# Minibinder variants against a putative sensory transduction regulator

The target was a putative sensory transduction regulator from Actinomycetes, possibly a single domain of it.

Target sequence: MFREVLGFLAADGWPVAPDSFDGVPCIRTRFIGTDDAWDCRARPYDPFGQLAFESVLPLTVGPEQLDAVTQLAVRANWRLLTGAFQLDLDSGELVFRTMVFLSDGVELPEPLCRGLVYSNVLTVDRCLTEFKAAAAGDDPLQAYERLAL

Starting minibinder: MEGYFVLPFSDGDDDLEMYVDVDFYSEFLKKNPDVVEEFIEEYPDYDLEDLRKFAQKVYQKLVDEGFDIEDNVEFRN

The predicted pose of the binder on its target:
Amino acid sequence: MFREVLGFLAADGWPVAPDSFDGVPCIRTRFIGTDDAWDCRARPYDPFGQLAFESVLPLTVGPEQLDAVTQLAVRANWRLLTGAFQLDLDSGELVFRTMVFLSDGVELPEPLCRGLVYSNVLTVDRCLTEFKAAAAGDDPLQAYERLAL
Amino acid sequence: MEGYFVLPFSDGDDDLEMYVDVDFYSEFLKKNPDVVEEFIEEYPDYDLEDLRKFAQKVYQKLVDEGFDIEDNVEFRN
Repeated sequence: MFREVLGFLAADGWPVAPDSFDGVPCIRTRFIGTDDAWDCRARPYDPFGQLAFESVLPLTVGPEQLDAVTQLAVRANWRLLTGAFQLDLDSGELVFRTMVFLSDGVELPEPLCRGLVYSNVLTVDRCLTEFKAAAAGDDPLQAYERLAL
Repeated sequence: MEGYFVLPFSDGDDDLEMYVDVDFYSEFLKKNPDVVEEFIEEYPDYDLEDLRKFAQKVYQKLVDEGFDIEDNVEFRN
């Protein structure tokens, strides 16, 4: 999975570099969205046939807005067919994760890799304005009503 | 494309961060399409020190291949 994702990202013109997350090798890349840019990582877990793609949203949620952003994330996640917003309540970091599972010995098909990556970054791109609004103190229910899912 | 791609770096004395303009880095990768895969093959269990070797290799290739480093690469602590 690691080489297949690296090959996909490189062939589709993404900047790529090796990186590490929690001491585990991953691929770091960057997406340029409509109004902002953010780092992404591809994290394979080969023993479990698992591959996660994660967008790190370009914001940090302060303690006073943790409840508001939690509310927005939970409501948004309910509407999503795949993927989830994940808020680290200790750091205020907000991540959107998509993942795939492949049977042992199955190569990652290009359309599946494309779906993993683009469903992720395009969802983040559509939602980012409202997560920024909630993190800045706006009413999360109004932010949710504006959300373009 | 806006922003910087940031790589952990070392000049031998200090631990630094190498900031590379994203478009500039993308052009580098087009001219060096195998550099990441070659690194992963050489260092399959790479750690932070090995990641700094990756950035040093990128920097050296930028110099050797005549890229305009002065305007597109910055180093920060």

All structures and binding effects described here were predicted by computation, and none was measured experimentally.

## 1. L7V

Binder L7, in the first strand, only grazed target A17 and R28. With valine in its place, the design was predicted to bind much more weakly, and the starting sequence remained the baseline. V7 made no lasting contact with the target. Losing so faint a contact hardly explains the drop, so leucine may instead have supported the binder's own fold.

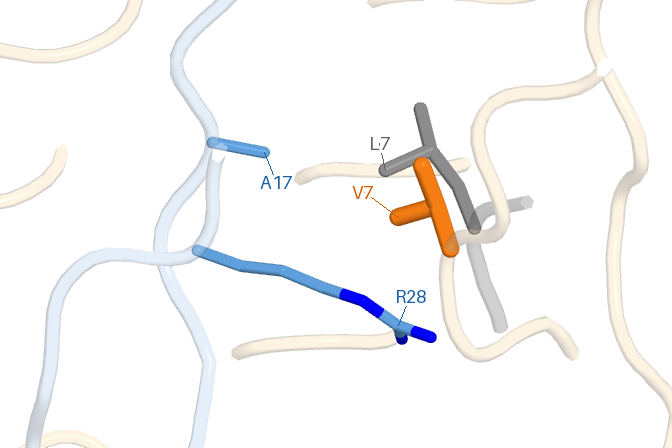
L7V beside target A17 and R28, with the old side chain in gray, the new one in orange and target residues in blue. Each close-up shows one of several predicted models, with close polar atoms joined by dashes; only those that persist from model to model count as bonds in the text.

## 2. D21E

Binder D21, in the second strand, had no persistent contact with the target. Lengthening it to glutamate gave tighter predicted binding, and this variant became the baseline. E21 also stayed clear of the target, so the contacts do not explain the gain. Glutamate generally suits strands better than aspartate and may have steadied the binder's sheet.

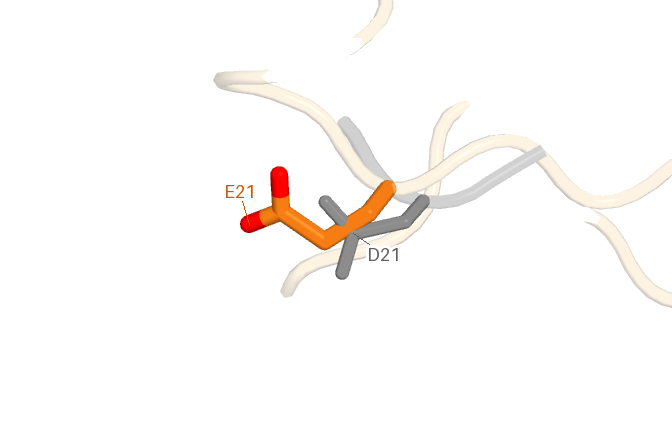
D21E, with no target residue near enough to be drawn.

## 3. L7G

This replacement removed the side chain of binder L7, which brushed target A17 and R28. The variant was predicted to bind more weakly and was not kept. G7 had no stable target contact. Binder Y4 gained contacts with target P15, V16 and the A17 backbone, while binder E2 lost its backbone hydrogen bond to target R30 and moved away from target D36. A more flexible strand may have let the binder's N-terminus shift.

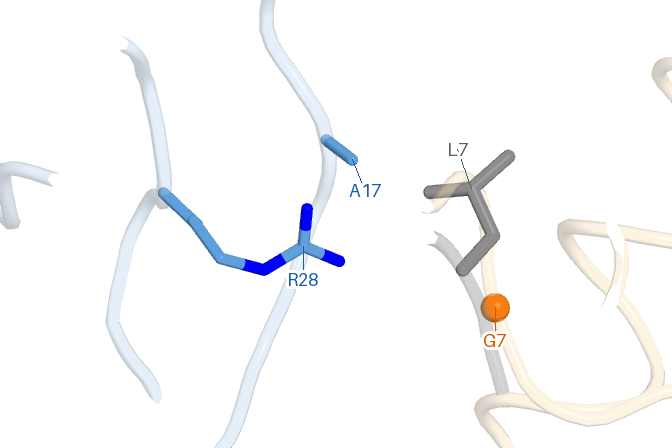
L7G with target A17 and R28.

## 4. L7V

Valine was tried again at binder L7, on the edge of target A17 and R28, now alongside E21. Predicted binding was weaker than for the baseline, which stayed unchanged. V7 retained the light contact with both residues, but binder Y4 lost its backbone hydrogen bond to target R30. The shorter, branched side chain may have altered how the strand lay against the target.

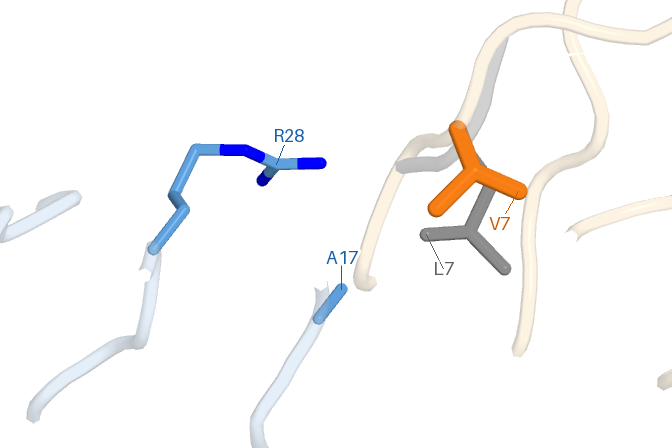
L7V with target A17 and R28.

## 5. F5D

Binder F5, in the first strand, rested against target P15, V16, A17, R28, T29 and R30. The aspartate variant was predicted to bind far more weakly and was discarded. It could not be placed reliably on the target, so its contacts are unknown. A small, charged side chain probably could not replace a ring covering so much nonpolar surface, even with arginines nearby.

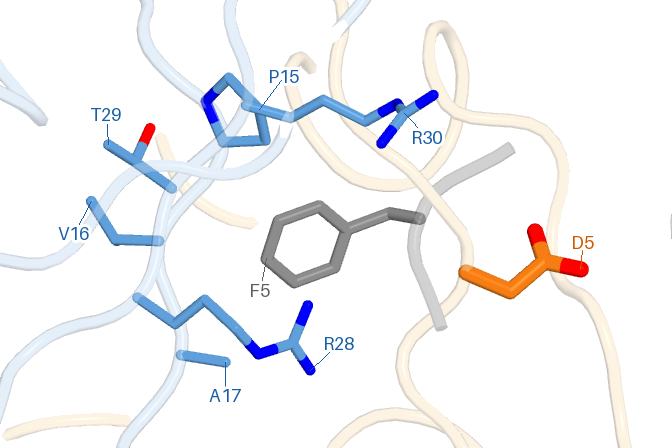
F5D laid onto the earlier design's pose, with target P15, V16, A17, R28, T29 and R30.

## 6. L7A

Alanine replaced binder L7, which lay lightly against target A17 and R28. Much weaker binding was predicted, and the baseline was retained. A7 made no consistent target contact, and binder E2 drew away from target D36 and A37. This again suggested a structural role for leucine, although side-chain size alone does not explain why alanine fared worse than glycine.

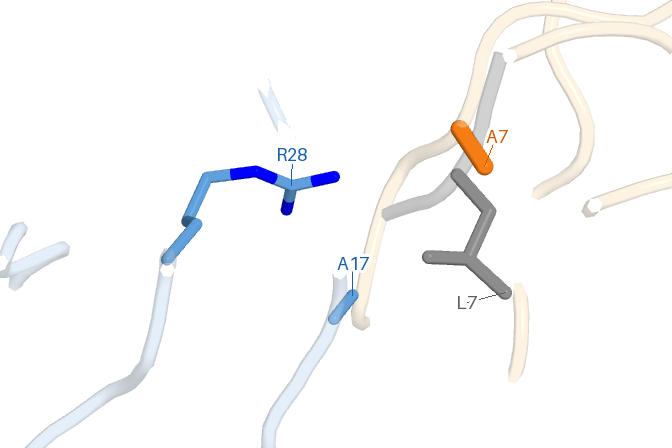
L7A with target A17 and R28.

## 7. F5Y

This replacement added a hydroxyl to binder F5, the ring seated among target P15–A17 and R28–R30. The variant was predicted to bind much more weakly and was set aside. Y5 formed a hydrogen bond to the target P15 backbone but no longer touched V16 or R30. Binder V22 reached target R30 and binder Y25 reached target A17, while binder Y4 lost its backbone bond to R30 and binder E2 left target D36 and A37. Accommodating the hydroxyl probably displaced the ring and strand, at a cost the new bond did not repay.

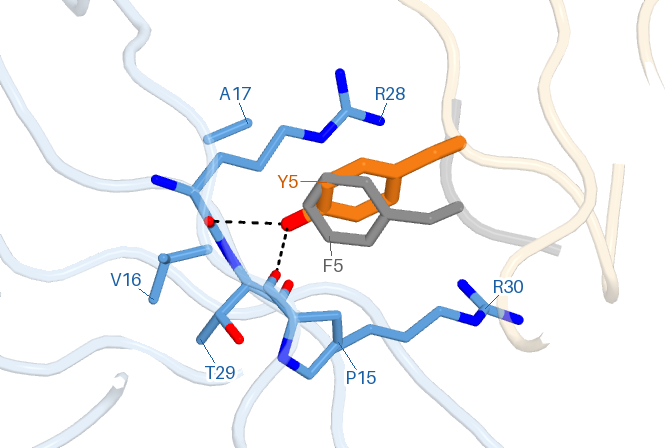
F5Y with target P15, V16, A17, R28, T29 and R30.

## 8. F54I

Binder F54, in the third helix, lay against target A17 and P18. Changing it to isoleucine made predicted binding far weaker, so phenylalanine stayed. I54 reached only P18. Binder V36 exchanged target V16 and P18 for A10, binder I40 met target R3 and L6, and binder Y46 lost its hydrogen bond to the target D19 backbone. The larger ring may have held the neighbouring helix in position as well as covering the target.

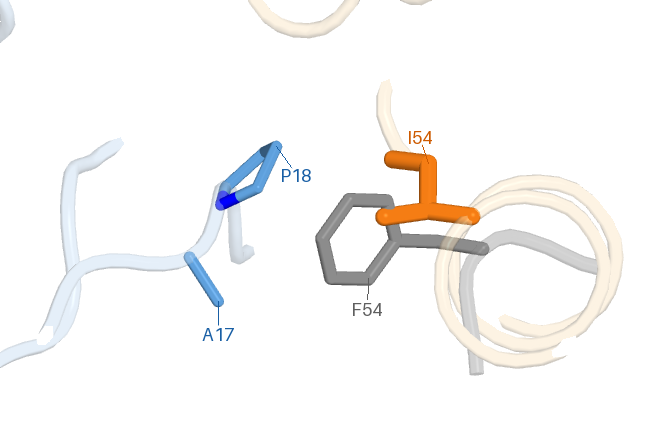
F54I with target A17 and P18.

## 9. G3D

Binder G3, in the N-terminal loop, had no regular contact with the target. With aspartate there, the design was predicted to bind more tightly, and it became the baseline, carrying E21 and D3. D3 lay against target R30 and formed a salt bridge with it. Binder E2 lost its backbone bond to R30 but also moved away from the like-charged target D36. The new charge pair was the likeliest source of the gain, perhaps helped by reduced repulsion.

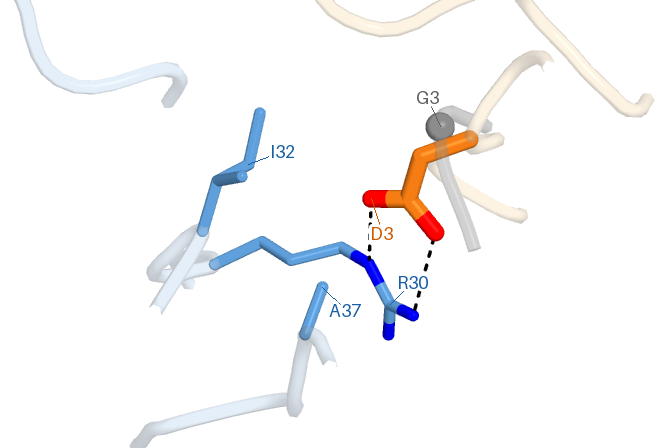
G3D with target R30, I32 and A37.

## 10. F5Q and E37Q

Glutamine replaced both binder F5, which in this baseline touched target P15, A17 and R28–R30, and binder E37, a second-helix residue salt-bridged to target R3. The double variant was predicted to bind far more weakly and was dropped. No dependable binding arrangement emerged. Loss of the ring was a plausible cause given the other position 5 variants, but it could not be separated from loss of the charge.

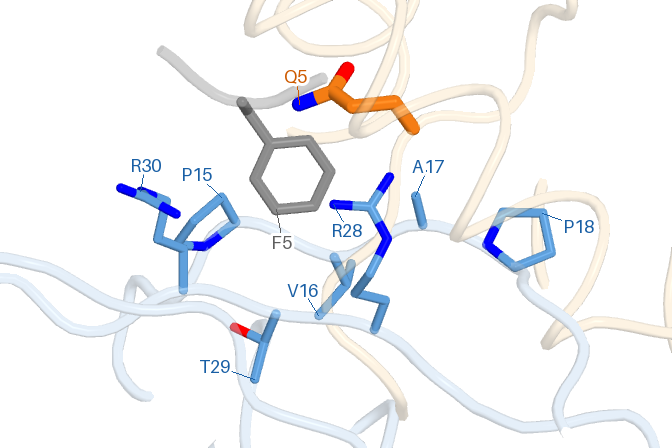
F5Q laid onto the earlier design's pose, with target P15–P18 and R28–R30.

## 11. V6E

Binder V6, in the first strand, made a backbone hydrogen bond to target R28. Glutamate at this position weakened predicted binding and was not adopted. E6 preserved the bond but formed no salt bridge with the arginine. Binder V22 and S26 gained contacts with target P15 and G13, respectively, whereas binder Y25 and V36 lost side-chain contact with target V16 and binder Y46 lost its bond to target D19. Valine's strong preference for strands may have helped maintain the original fit.

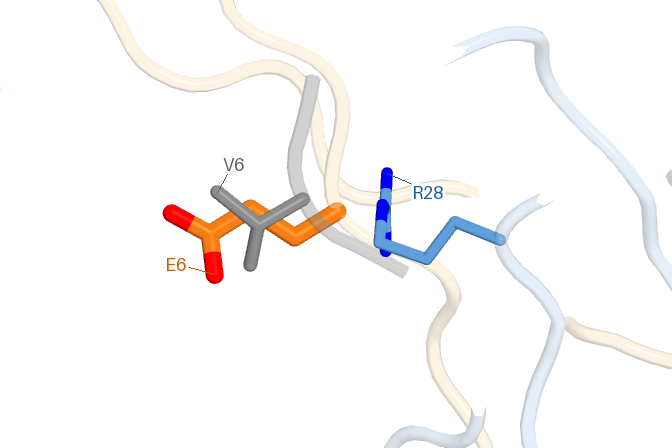
V6E with target R28.

## 12. D3K

This replacement reversed the charge of binder D3, the salt-bridge partner of target R30. The lysine variant was predicted to bind more weakly, and D3 remained in the baseline. K3 merely skimmed target I32, although binder E2 regained its backbone bond to R30. Together with G3D, this suggested that a negative charge beside R30 was worth more than that bond.

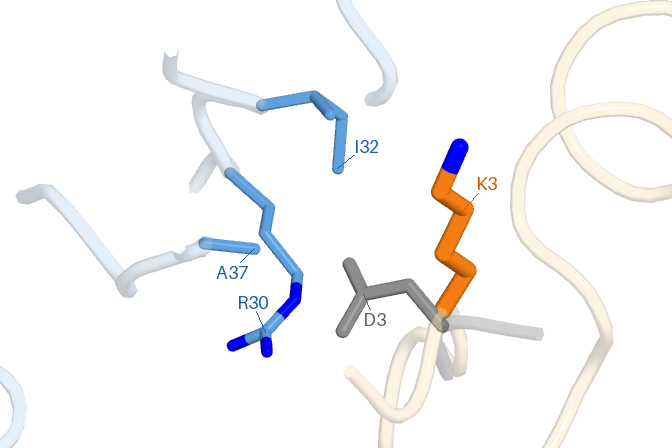
D3K with target R30, I32 and A37.

## 13. L51K

Binder L51, in the third helix, sat against target P18 and D19. Predicted binding became weaker with lysine, so leucine was kept. K51 formed a salt bridge with D19 but gave up the contact with P18. Binder Y46 lost its hydrogen bonds to the target D19 and C26 backbones, while binder M1 and D3 picked up contacts around target I32. An exposed charge pair apparently could not make up for nonpolar cover over the proline and the accompanying rearrangement.

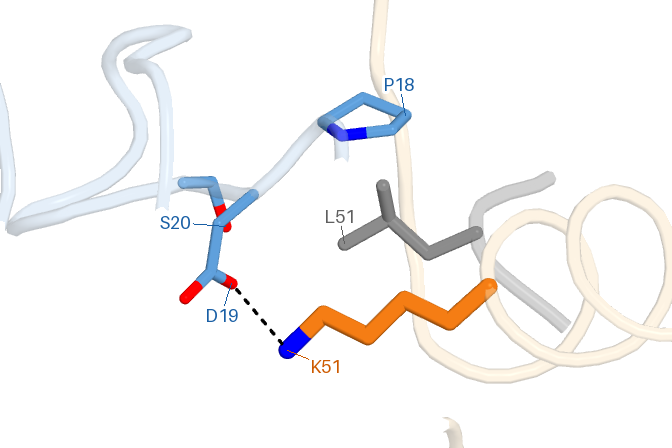
L51K with target P18, D19 and S20.

## 14. E41K

Binder E41, in the second helix, had been salt-bridged to target R3 in the starting design but only grazed it in this baseline. The lysine variant was predicted to bind about as tightly, and the baseline did not change. K41 brought a positive charge near R3 without evident cost, perhaps because both flexible side chains could turn toward solvent.

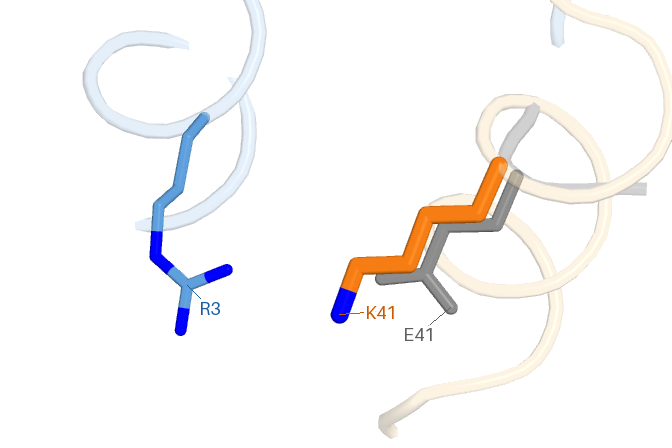
E41K with target R3.

## 15. V6Y and L7Y

Tyrosines replaced binder V6, whose backbone bonded to target R28, and binder L7, which brushed target A17 and R28. Together they gave much weaker predicted binding, and neither was carried forward. Y6 kept the backbone bond, and Y7 settled against A17, which binder F54 no longer touched. The added bulk may have crowded out F54, though the effect could not be assigned to either replacement alone.

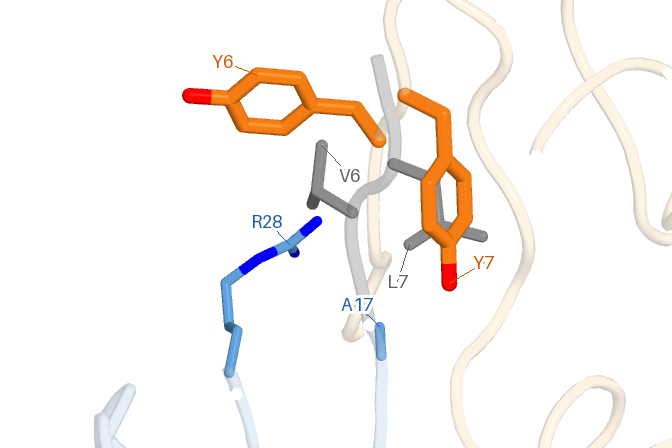
V6Y and L7Y with target A17 and R28.

## 16. Y25W and E41H

Tryptophan replaced binder Y25, a first-helix residue that covered target P15 and V16 and hydrogen-bonded to the V16 backbone. Histidine simultaneously replaced binder E41, at the fringe of target R3. This variant was predicted to bind far more weakly and was discarded. W25 kept the bond and the P15 contact but no longer lay against V16, and binder F54 lost target A17. H41 remained marginal. Since position 41 had tolerated lysine, the bulkier ring was the likelier cause, but it was not tested alone.

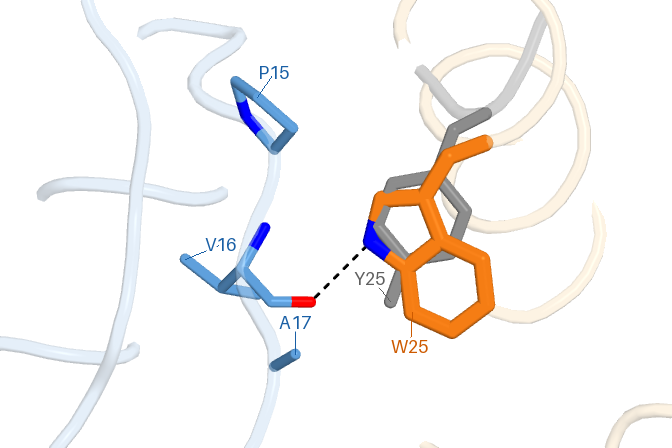
Y25W with target P15, V16 and A17.

## 17. S26K and Y46L

Lysine replaced binder S26, which lightly touched target G13 and P15 from the first helix. Leucine replaced binder Y46, a loop residue that contacted target P18, D19 and P25 and hydrogen-bonded to the D19 and C26 backbones. The pair was predicted to bind more tightly, and both replacements joined the baseline. K26 lay against P15, while L46 touched P18 and P25 without the hydrogen bonds. Binder V36 gained contact with target A17, and binder E37 with target R3 and L6. Better nonpolar contact may have outweighed the lost bonds, but neither replacement could be credited individually.

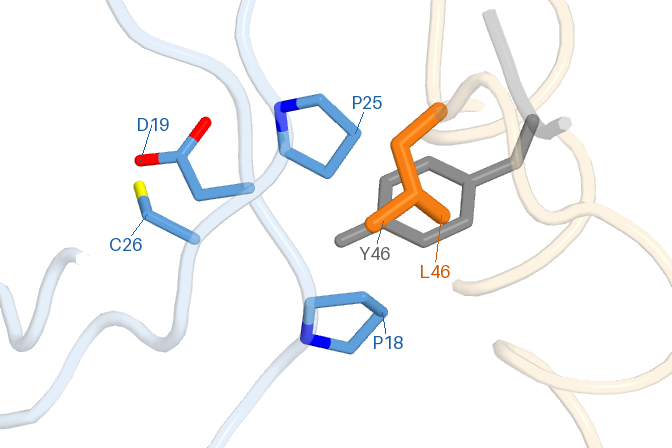
Y46L with target P18, D19, P25 and C26.

## 18. E37D

Binder E37 formed a salt bridge with target R3 and rested against R3 and L6. Shortening it to aspartate left predicted binding essentially unchanged, and glutamate was retained. D37 kept the salt bridge but lost the nonpolar contacts, suggesting that these contributed little.

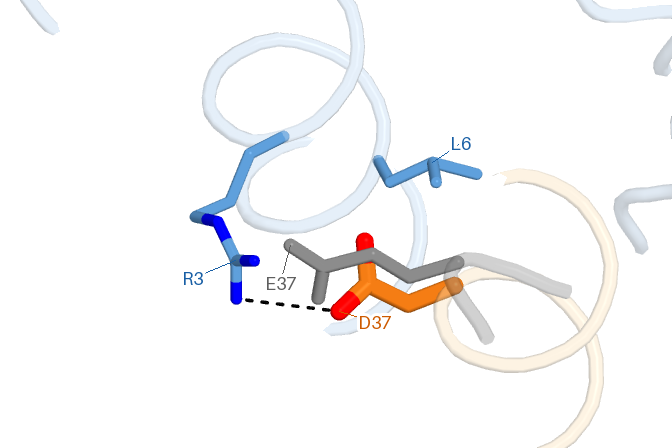
E37D with target R3 and L6.

## Final design and target preferences

The best design was variant 17, which carried G3D, D21E, S26K and Y46L. It was predicted to bind much more tightly than the starting minibinder, with a confidently modelled interface.

Final sequence: MEDYFVLPFSDGDDDLEMYVEVDFYKEFLKKNPDVVEEFIEEYPDLDLEDLRKFAQKVYQKLVDEGFDIEDNVEFRN

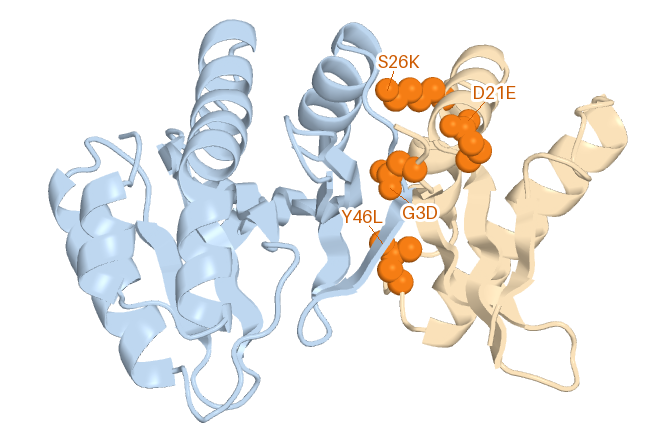
The final complex, with the target in pale blue, the binder in pale orange and side chains that differ from the start as orange spheres.

The predictions favored close nonpolar cover of target P15–P18. Binder F5 bridged P15–A17 and R28–R30, and even tyrosine was a poor substitute. Binder F54 and L51 were preferred over isoleucine and lysine, respectively, around target P18. Binder Y25, L29, V36, F39 and I40 completed this surface, and K26 and L46 were favored as a pair beside target prolines.

At the edges, the predictions favored an acidic binder residue at position 3, facing target R30. Either acid served at binder position 37, opposite target R3, and position 41 tolerated charge reversal. Binder V6, with its backbone bond to target R28, was best left in place, and L7 and E21 were favored despite little or no target contact.

The changes to avoid, according to these predictions, were polar groups at binder position 5, smaller residues at position 7, added bulk in the combinations tried, and new hydrogen bonds or salt bridges gained at the expense of central nonpolar contact.